A minibinder against a Pseudomonadota transcriptional repressor

The starting design is a 74-residue minibinder that includes two helices joined by an acidic loop. It has no settled position on its target, a transcriptional repressor from Pseudomonadota. All structures and outcomes given here are computed predictions, plausible but untested by experiment.

Starting design: GPEYRFRFELSKRQARLFEEALELMEEGALLDDDPDEPETPVETRAKAVRYAPDYMLSKYGPPEPPDVEVEILV

Target: MPHTHTNTHSLTDPLMDKVANKCAENGARLTPKRSKLLACLLKSNHALSAYEIIDLFKQQNDENISAMSAYRILEFLEEQQLVHKLQLANKYIACKHIACDHSHETSQFLICIKCSKVREVSIDKAVVEAISHNVTDAGFTLASRQLEVNCVCDKCTQL

Modelled complex:
């Protein structure tokens, strides 16, 4: 039995404590595995696939996690709005604003199609409303208030 | 996006191999003691079927898109 199986980051991590409290308000529990997987994503500057997350989880925690378990956790984290699945890249990134009370702000994700580097930028509410108006005029309904844009980062632009 | 339904026929041997692959993925879930609520075997199989294609593709990255410069999720 591991003698230190209790939360490796239970010691005064204010962000994770705030996240755990917000999960609890929703009737959900931020278990140690859920916290460890979220931490893997928080430390990354790149969007990660499920395969990359599982590999990173092992490296950072010296502990294996099955694919099934990782997907269950990713679904939980998405439901809690702690993680965003980038649909075009089929990869995941932690929300950089998970501790913020600015729940009404909309994020734009700039995704490099060459190296998967991701940068989250804030979008003005008026811009979101203009996009939503154009979408509605085209006969569609905006299903997400987070926007993903395929780009090429500065490093990948250089030949 | 929209839901799709797939229907295909397998030989008895192919069907057994397909089921064995799903069982291997499901066995990993049994070693995980962290679920909020126990799943029925039917629920576990449904998740295995849903996750397996994504997991297989996650090793290789997304396919190269055609000449698409900007895509906005609608």
């Amino acid at each position: 039995m591991p003698h230190t199986h209790t939360n490796t980051h239970s010691l005064t991590d204010p962000l994770m404590d705030k996240v755990a409290n917000k999960c609890a308000e929703n009737g959900a529990r931020l278990t140690p595995k859920r916290s460890k997987l979220l931490a893997c994503l928080l430390k990354s500057n790149h969007a990660l696939s499920a395969y990359e997350i599982i590999d990173l989880f092992k490296q950072q925690n010296d502990e294996n996690i099955s694919a099934m378990s990782a997907y269950r956790i990713l679904e939980f984290l998405e439901e809690q709005q702690l993680v965003h699945k980038l649909q075009l890249a089929n990869k995941y990134i932690a929300c950089k604003h998970i501790a913020c009370d600015h729940s009404h702000e909309t994020s734009q994700f700039l995704i490099c199609i060459k190296c998967s580097k991701v940068r989250e930028v804030s979008i003005d509410k008026a811009v979101v409303e203009a996009i939503s108006h154009n979408v509605t005029d085209a006969g569609f309904t905006l299903a997400s208030r987070q926007l993903e844009v395929n780009c090429v980062c500065d490093k990948c632009t250089q030949l | 996006g929209p839901e799709y339904r797939f229907r295909f026929e397998l030989s008895k041997r192919q069907a057994r191999l397909f089921e064995e692959a799903l069982e291997l993925m499901e066995e990993g879930a049994l070693l995980d003691d962290d679920p909020d609520e126990p799943e029925t075997p039917v629920e576990t199989r449904a998740k295995a079927v849903r996750y397996a294609p994504d997991y297989m593709l996650s090793k290789y990255g997304p396919p190269e898109p055609p000449d698409v410069e900007v895509e906005i999720l609608v």

Each variant is made from the best design so far, called the incumbent, and is compared with it. Substitutions carry forward only when a variant becomes the new incumbent.

Changing binder Asp32 to Ala is expected to reduce affinity. The substitution removes a negative charge from the loop, but neither design can be placed reliably on the target, so there are no contacts to explain the result.

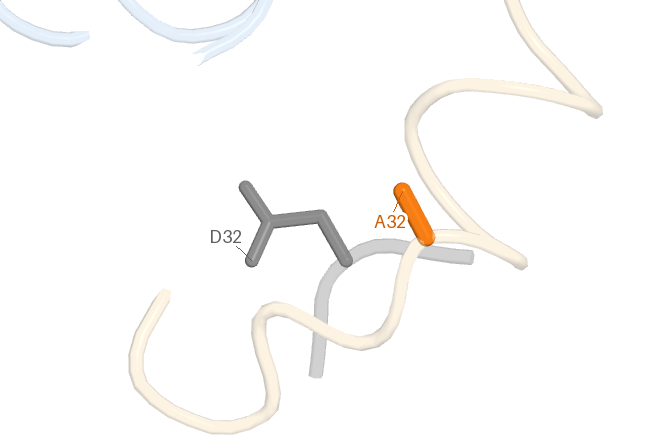
Asp32 to Ala, with the old binder laid onto the new pose, the old side chain gray and the new one orange; target residues, blue in close-ups, are too distant to appear. Throughout, dashed lines are the polar contacts of just the one model drawn; some don't hold up in repeat predictions, and the text doesn't count them.

A variant combining Asp32 to Pro with Glu39 to Gln scores below the starting design. The binder's loop loses two acids and gains a proline, which restricts the backbone. Its placement remains uncertain, as does the cause of the decline.

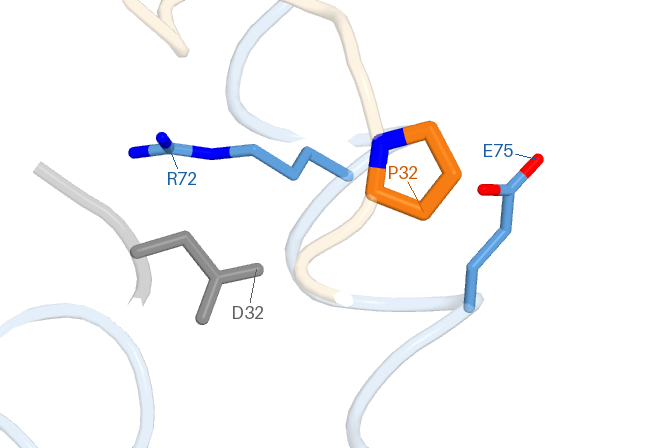
Asp32 to Pro near target Arg72 and Glu75, with the old binder laid onto the new pose.

With Glu19 to Leu in the binder's first helix and Ala52 to Gly in its second, predicted affinity increases. Neither new residue keeps a contact with the target, yet the binder now adopts a definite pose. The effect may be indirect, perhaps through how the helices settle against each other, and cannot be assigned to either substitution alone. This variant becomes the incumbent.

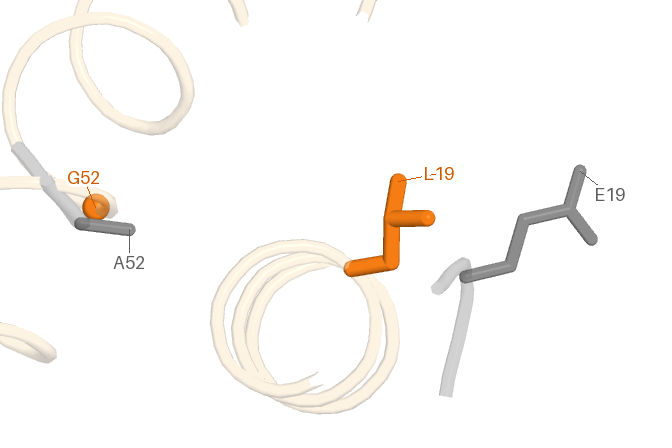
Glu19 to Leu and Ala52 to Gly, with the old binder laid onto the new pose and no target residue in range.

Asp36 to Gln, together with Lys47 to Asp, is predicted to bind worse. In the incumbent, loop residue Asp36 rests against target Thr31 and Arg34 and forms a salt bridge with that arginine, while Lys47 in the second helix lies near the like charge of target Arg72. Reversing the lysine's charge might seem helpful, but the variant loses its defined pose. Giving up the Asp36 salt bridge may outweigh any relief of repulsion.

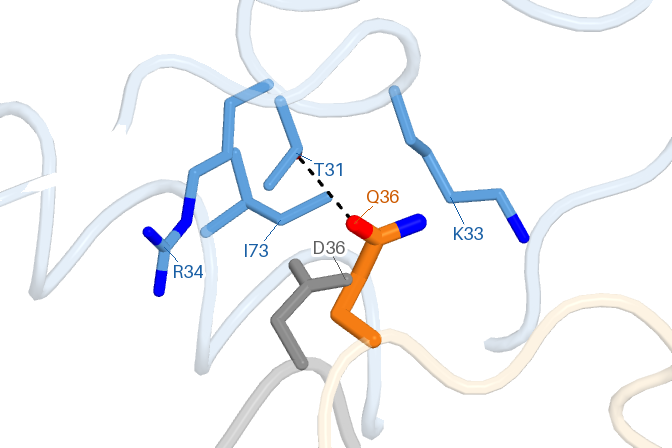
Asp36 to Gln among target Thr31, Lys33, Arg34 and Ile73.

Leu57 to Phe, in the second helix, is expected to enhance affinity greatly. Neither side chain has a lasting contact with the target, but the interface shifts elsewhere. Binder Lys47 leaves the vicinity of target Arg72 and pairs with target Glu75, trading repulsion for attraction. Binder Asp32 comes to rest on target Ser69, while binder Asp36 stops packing against target Arg34. The larger aromatic side chain may adjust the binder's own packing and so present its surface more favorably. The variant takes over as incumbent.

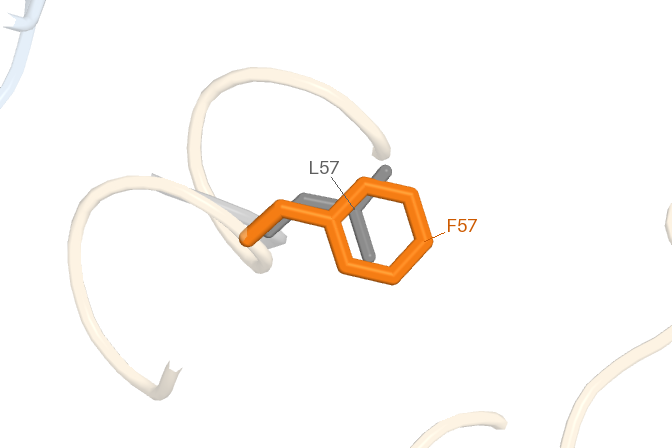
Leu57 to Phe, with no target residue near enough to be drawn.

Predicted affinity decreases sharply with Leu24 to Tyr and Asp54 to Thr. Leu24, in the first helix, only grazes target Ala67. Asp54, in the second, lies against target Tyr71 and hydrogen bonds to both it and target Asn90. The variant has no dependable pose. Losing the carboxylate is a plausible cause, although the bulkier residue at position 24 could contribute.

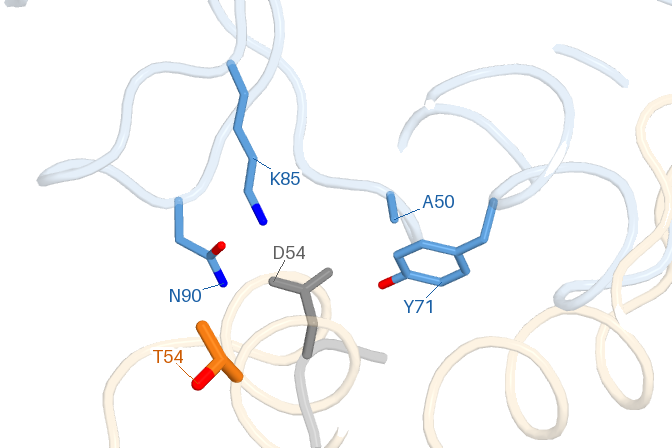
Asp54 to Thr beside target Ala50, Tyr71, Lys85 and Asn90, with the variant laid onto the earlier pose.

The variant carrying Pro35 to Glu and Tyr55 to Leu is expected to be a much weaker binder. Binder Tyr55, in the second helix, covers a patch formed by target Tyr51, Ile54, Ala67 and Tyr71. Leucine retains only the packing and backbone hydrogen bond with Tyr71, and binder Ser58 loses its hydrogen bond to the backbone of target Tyr51. In the loop, Pro35 had brushed target Arg29 and Thr31, whereas Glu35 lies against target Arg72. New contacts, including a salt bridge from binder Asp32 to target Lys33, apparently cannot make up for the uncovered hydrophobic patch.

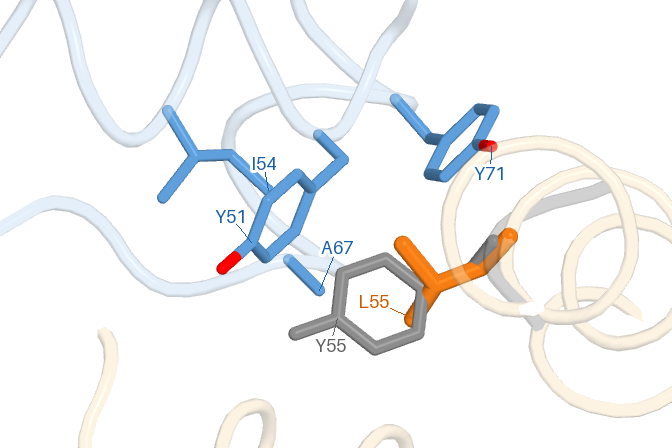
Tyr55 to Leu facing target Tyr51, Ile54, Ala67 and Tyr71.

Pairing Asp36 to Arg with Ser58 to Leu gives a design that scores far below the incumbent. Binder Asp36 had a salt bridge to target Arg34 and a hydrogen bond to the backbone of target Arg29, so arginine brings positive charge into an already positive area. Leucine lacks the hydroxyl through which Ser58 reaches the backbone of target Tyr51. Either change could explain why the binder no longer docks in a reliable position.

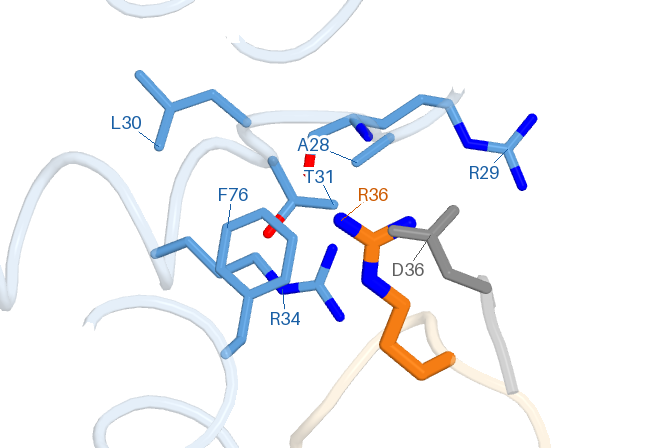
Asp36 to Arg near target Arg29, Thr31 and Arg34, with the variant laid onto the earlier pose.

Pro35 to Leu and Ser58 to Asp are together expected to reduce affinity. Binder Leu35 meets target Arg72, and Asp58 exchanges the serine's bond to the target backbone for one to target Ser49, while lying against Ser49 and Tyr51. However, binder Asp54 loses its hydrogen bond to target Tyr71, and binder Tyr55 slips off target Ile54. The added contacts seem to come at the expense of the second helix's fit.

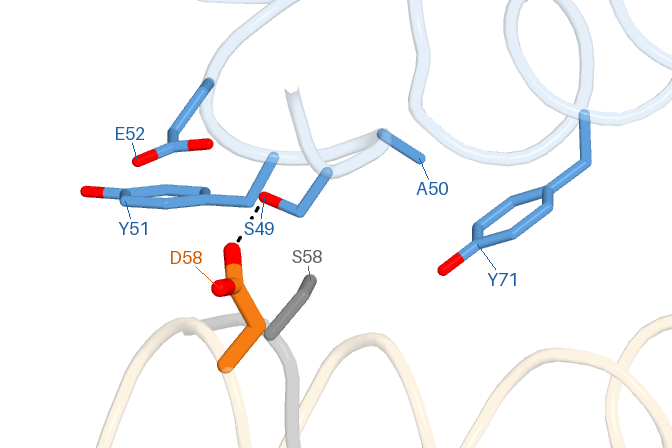
Ser58 to Asp with target Ser49, Ala50, Tyr51, Glu52 and Tyr71.

With Leu31 to Lys alone, the design is predicted to bind far worse. This position at the end of the first helix has no persistent target contact in either form. Even so, binder Arg50 loses a salt bridge to target Glu75, binder Tyr51 comes away from target Met68, and the Ser58 hydrogen bond disappears. Gains such as a salt bridge between binder Glu37 and target Arg34 do not compensate. The leucine probably supports the binder's own structure in a way that a charged residue cannot.

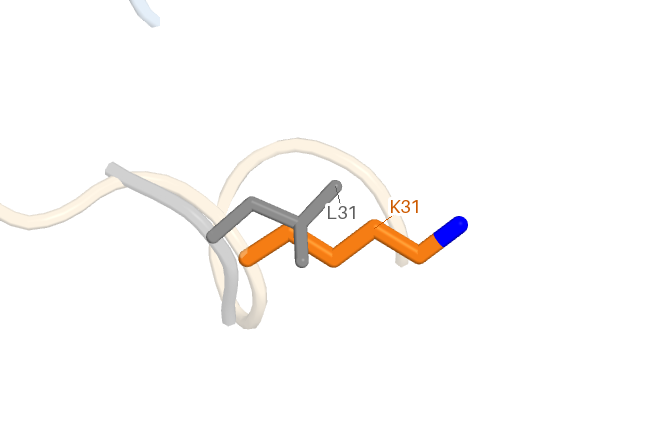
Leu31 to Lys, with no target residue within drawing range.

Met25 to Trp combined with Asp54 to Leu scores far below the incumbent. From the first helix, Met25 had nestled against target Ala67, Met68 and Tyr71, where a large, rigid tryptophan may not fit. Leucine cannot reproduce the hydrogen bonds from binder Asp54 to target Tyr71 and Asn90. The variant's pose is too uncertain to distinguish these explanations.

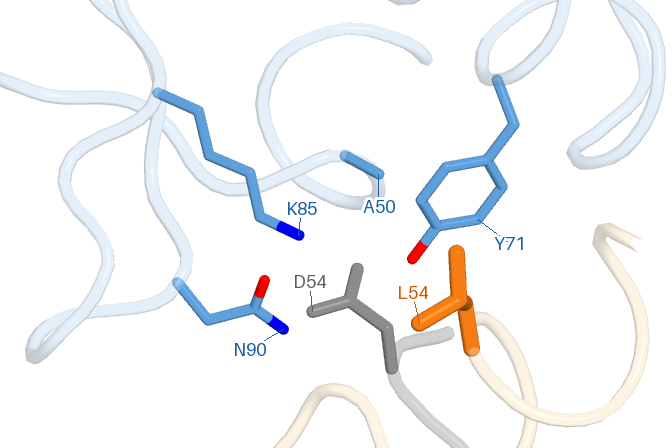
Asp54 to Leu beside target Ala50, Tyr71, Lys85 and Asn90.

The design with Leu24 to Glu and Pro53 to Arg is expected to be a stronger binder. Glu24 skims target Ala67 just as the leucine did, and position 53 holds no stable contact before or after. Binder Asp34 gains a hydrogen bond to target Thr31, while the contacts of binder Asp32 with target Ser69 and binder Arg50 with target Glu75 are lost. These exchanges do not clearly explain the gain. Removing a proline may steady the second helix, though that substitution is not tested alone. Both changes pass into the new incumbent.

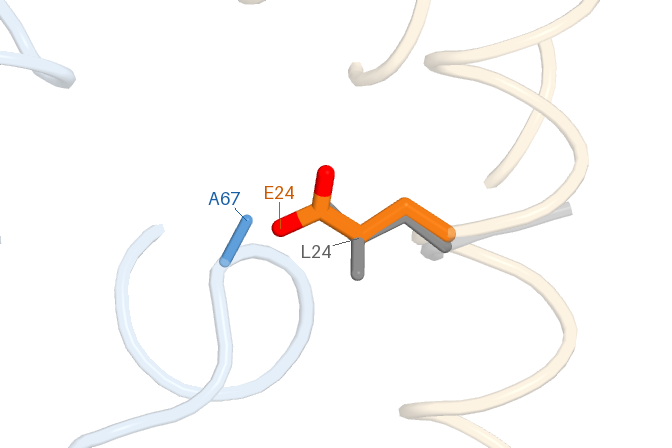
Leu24 to Glu next to target Ala67.

Predicted affinity decreases when Glu39 to Tyr accompanies Tyr55 to Val. Loop residue Glu39 had a salt bridge with target Arg72, which the new tyrosine hardly reaches. Val55 still meets target Tyr51 and Tyr71 but no longer Ile54 or Ala67. Polar contacts also rearrange: binder Glu24, Asp32 and Glu37 gain interactions as Asp34, Asp36 and Ser58 lose them. Both the broken charge pair and the smaller side chain at position 55 are likely costs.

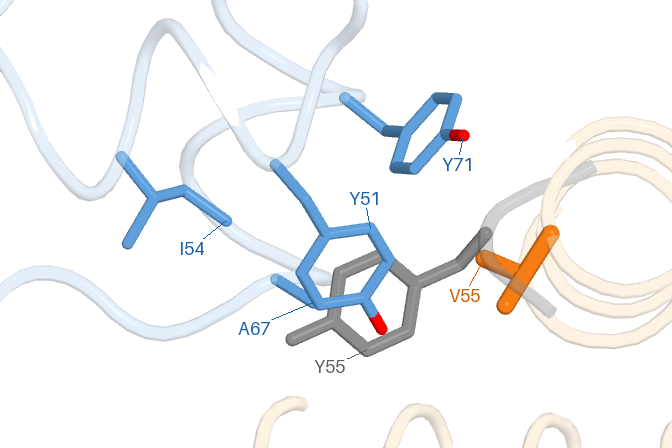
Tyr55 to Val facing target Tyr51, Ile54, Ala67 and Tyr71.

Asp33 to Glu leaves predicted affinity essentially unchanged. The loop aspartate has only a glancing contact with target Lys33, and the longer glutamate has no regular partner. Binder Arg50 regains its salt bridge to target Glu75, and binder Asp54 adds a backbone hydrogen bond to target Asn90, without evident net benefit. The incumbent keeps Asp33.

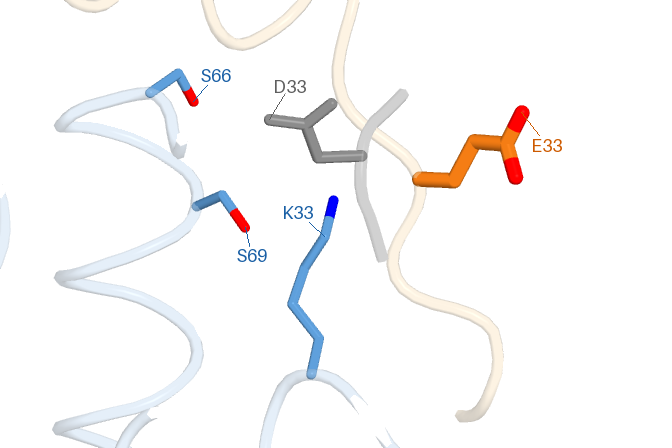
Asp33 to Glu near target Lys33, Ser66 and Ser69.

The Glu24 to Asn variant scores about level with the incumbent. Both side chains sit at the fringe of the interface, lightly touching target Ala67, and the other contacts hold. A negative charge therefore seems unnecessary here, though Glu24 is retained.

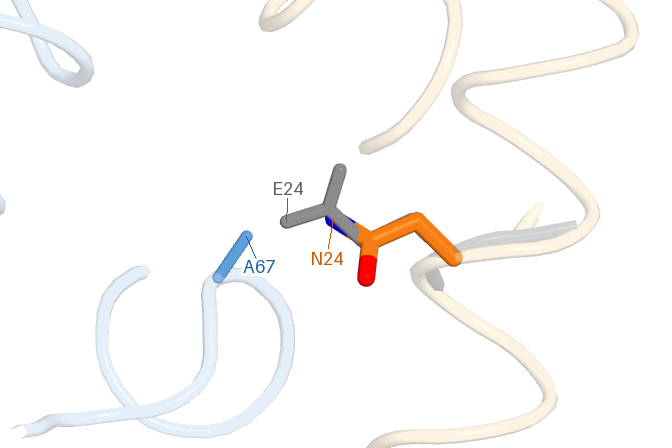
Glu24 to Asn next to target Ala67.

Changing the binder's Tyr51 to Lys is expected to reduce affinity severely. This second-helix tyrosine lays its ring against target Met68 and Tyr71 and hydrogen bonds to target Glu75. Lysine could in principle pair with that glutamate, but the variant has no well-defined binding position. A flexible, charged chain appears to be a poor replacement for the ring, especially near target Arg72.

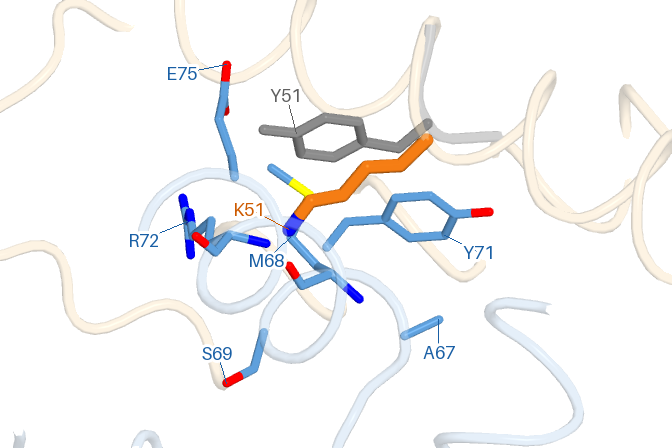
Binder Tyr51 to Lys near target Met68, Tyr71, Arg72 and Glu75, with the variant laid onto the earlier pose.

A binder with Tyr51 to Phe and Tyr55 to Glu is predicted to bind worse. Phe51 preserves the ring, contacting target Met68, Tyr71, Arg72 and Glu75, but cannot hydrogen bond to the glutamate. Glu55 holds on to target Tyr71 while giving up target Tyr51, Ile54 and Ala67. The hydrogen bonds from binder Asp34 and Ser58 also go, although binder Glu37 and Arg50 gain salt bridges. The loss of packing resembles that in the other Tyr55 variants, but the missing hydroxyl at position 51 may matter too.

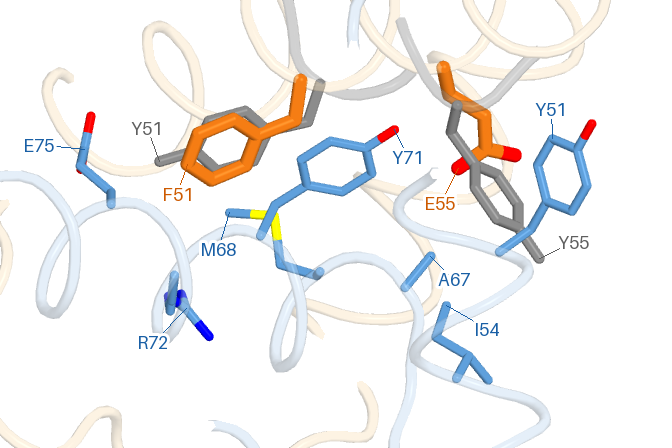
Binder Tyr51 to Phe and Tyr55 to Glu with target Tyr51, Ile54, Ala67, Met68, Tyr71, Arg72 and Glu75.

The best design overall carries Glu19 to Leu, Leu24 to Glu, Ala52 to Gly, Pro53 to Arg and Leu57 to Phe. It is expected to be a far stronger binder than the starting design, and its interface is modelled with confidence.

Final design: GPEYRFRFELSKRQARLFLEALEEMEEGALLDDDPDEPETPVETRAKAVRYGRDYMFSKYGPPEPPDVEVEILV

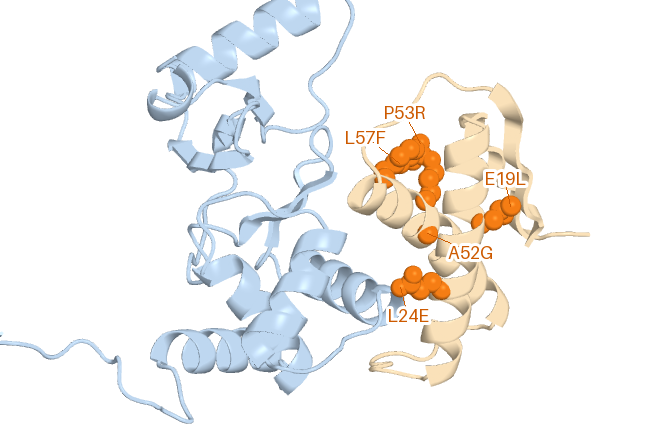
The whole final complex, with the target pale blue, the binder pale orange and side chains that differ from the start shown as orange spheres.

The predictions favor a binder that covers the target's hydrophobic surface at Tyr51, Ile54, Ala67, Met68 and Tyr71. Aromatic side chains at binder positions 51 and 55 supply much of that cover, helped by flexible Met25 and small Ala29 from the first helix and by Lys59 against target Tyr51. Alongside them, short polar residues are preferred: binder Asp54 rests on target Tyr71 and, in the final design, pairs with target Lys85, while binder Ser58 hydrogen bonds to the target backbone.

Around this center, the favored design matches the target's charges. In the binder's loop, Asp36 pairs with target Arg29 and Arg34, Glu39 pairs with target Arg72, and Asp34 hydrogen bonds to target Thr31. Binder Lys47 complements target Glu75. The retained substitutions themselves make little or no contact, which suggests that support behind the interface matters, with Phe57 the clearest case.

The predictions disfavor lysine in place of binder Leu31 or Tyr51, each shown by a single substitution. They also argue against removing the ring at position 55, the acids at 36, 39 and 54, or the serine at 58, although that evidence comes from paired substitutions. Extra peripheral salt bridges are not expected to repay a loss of aromatic packing at the center.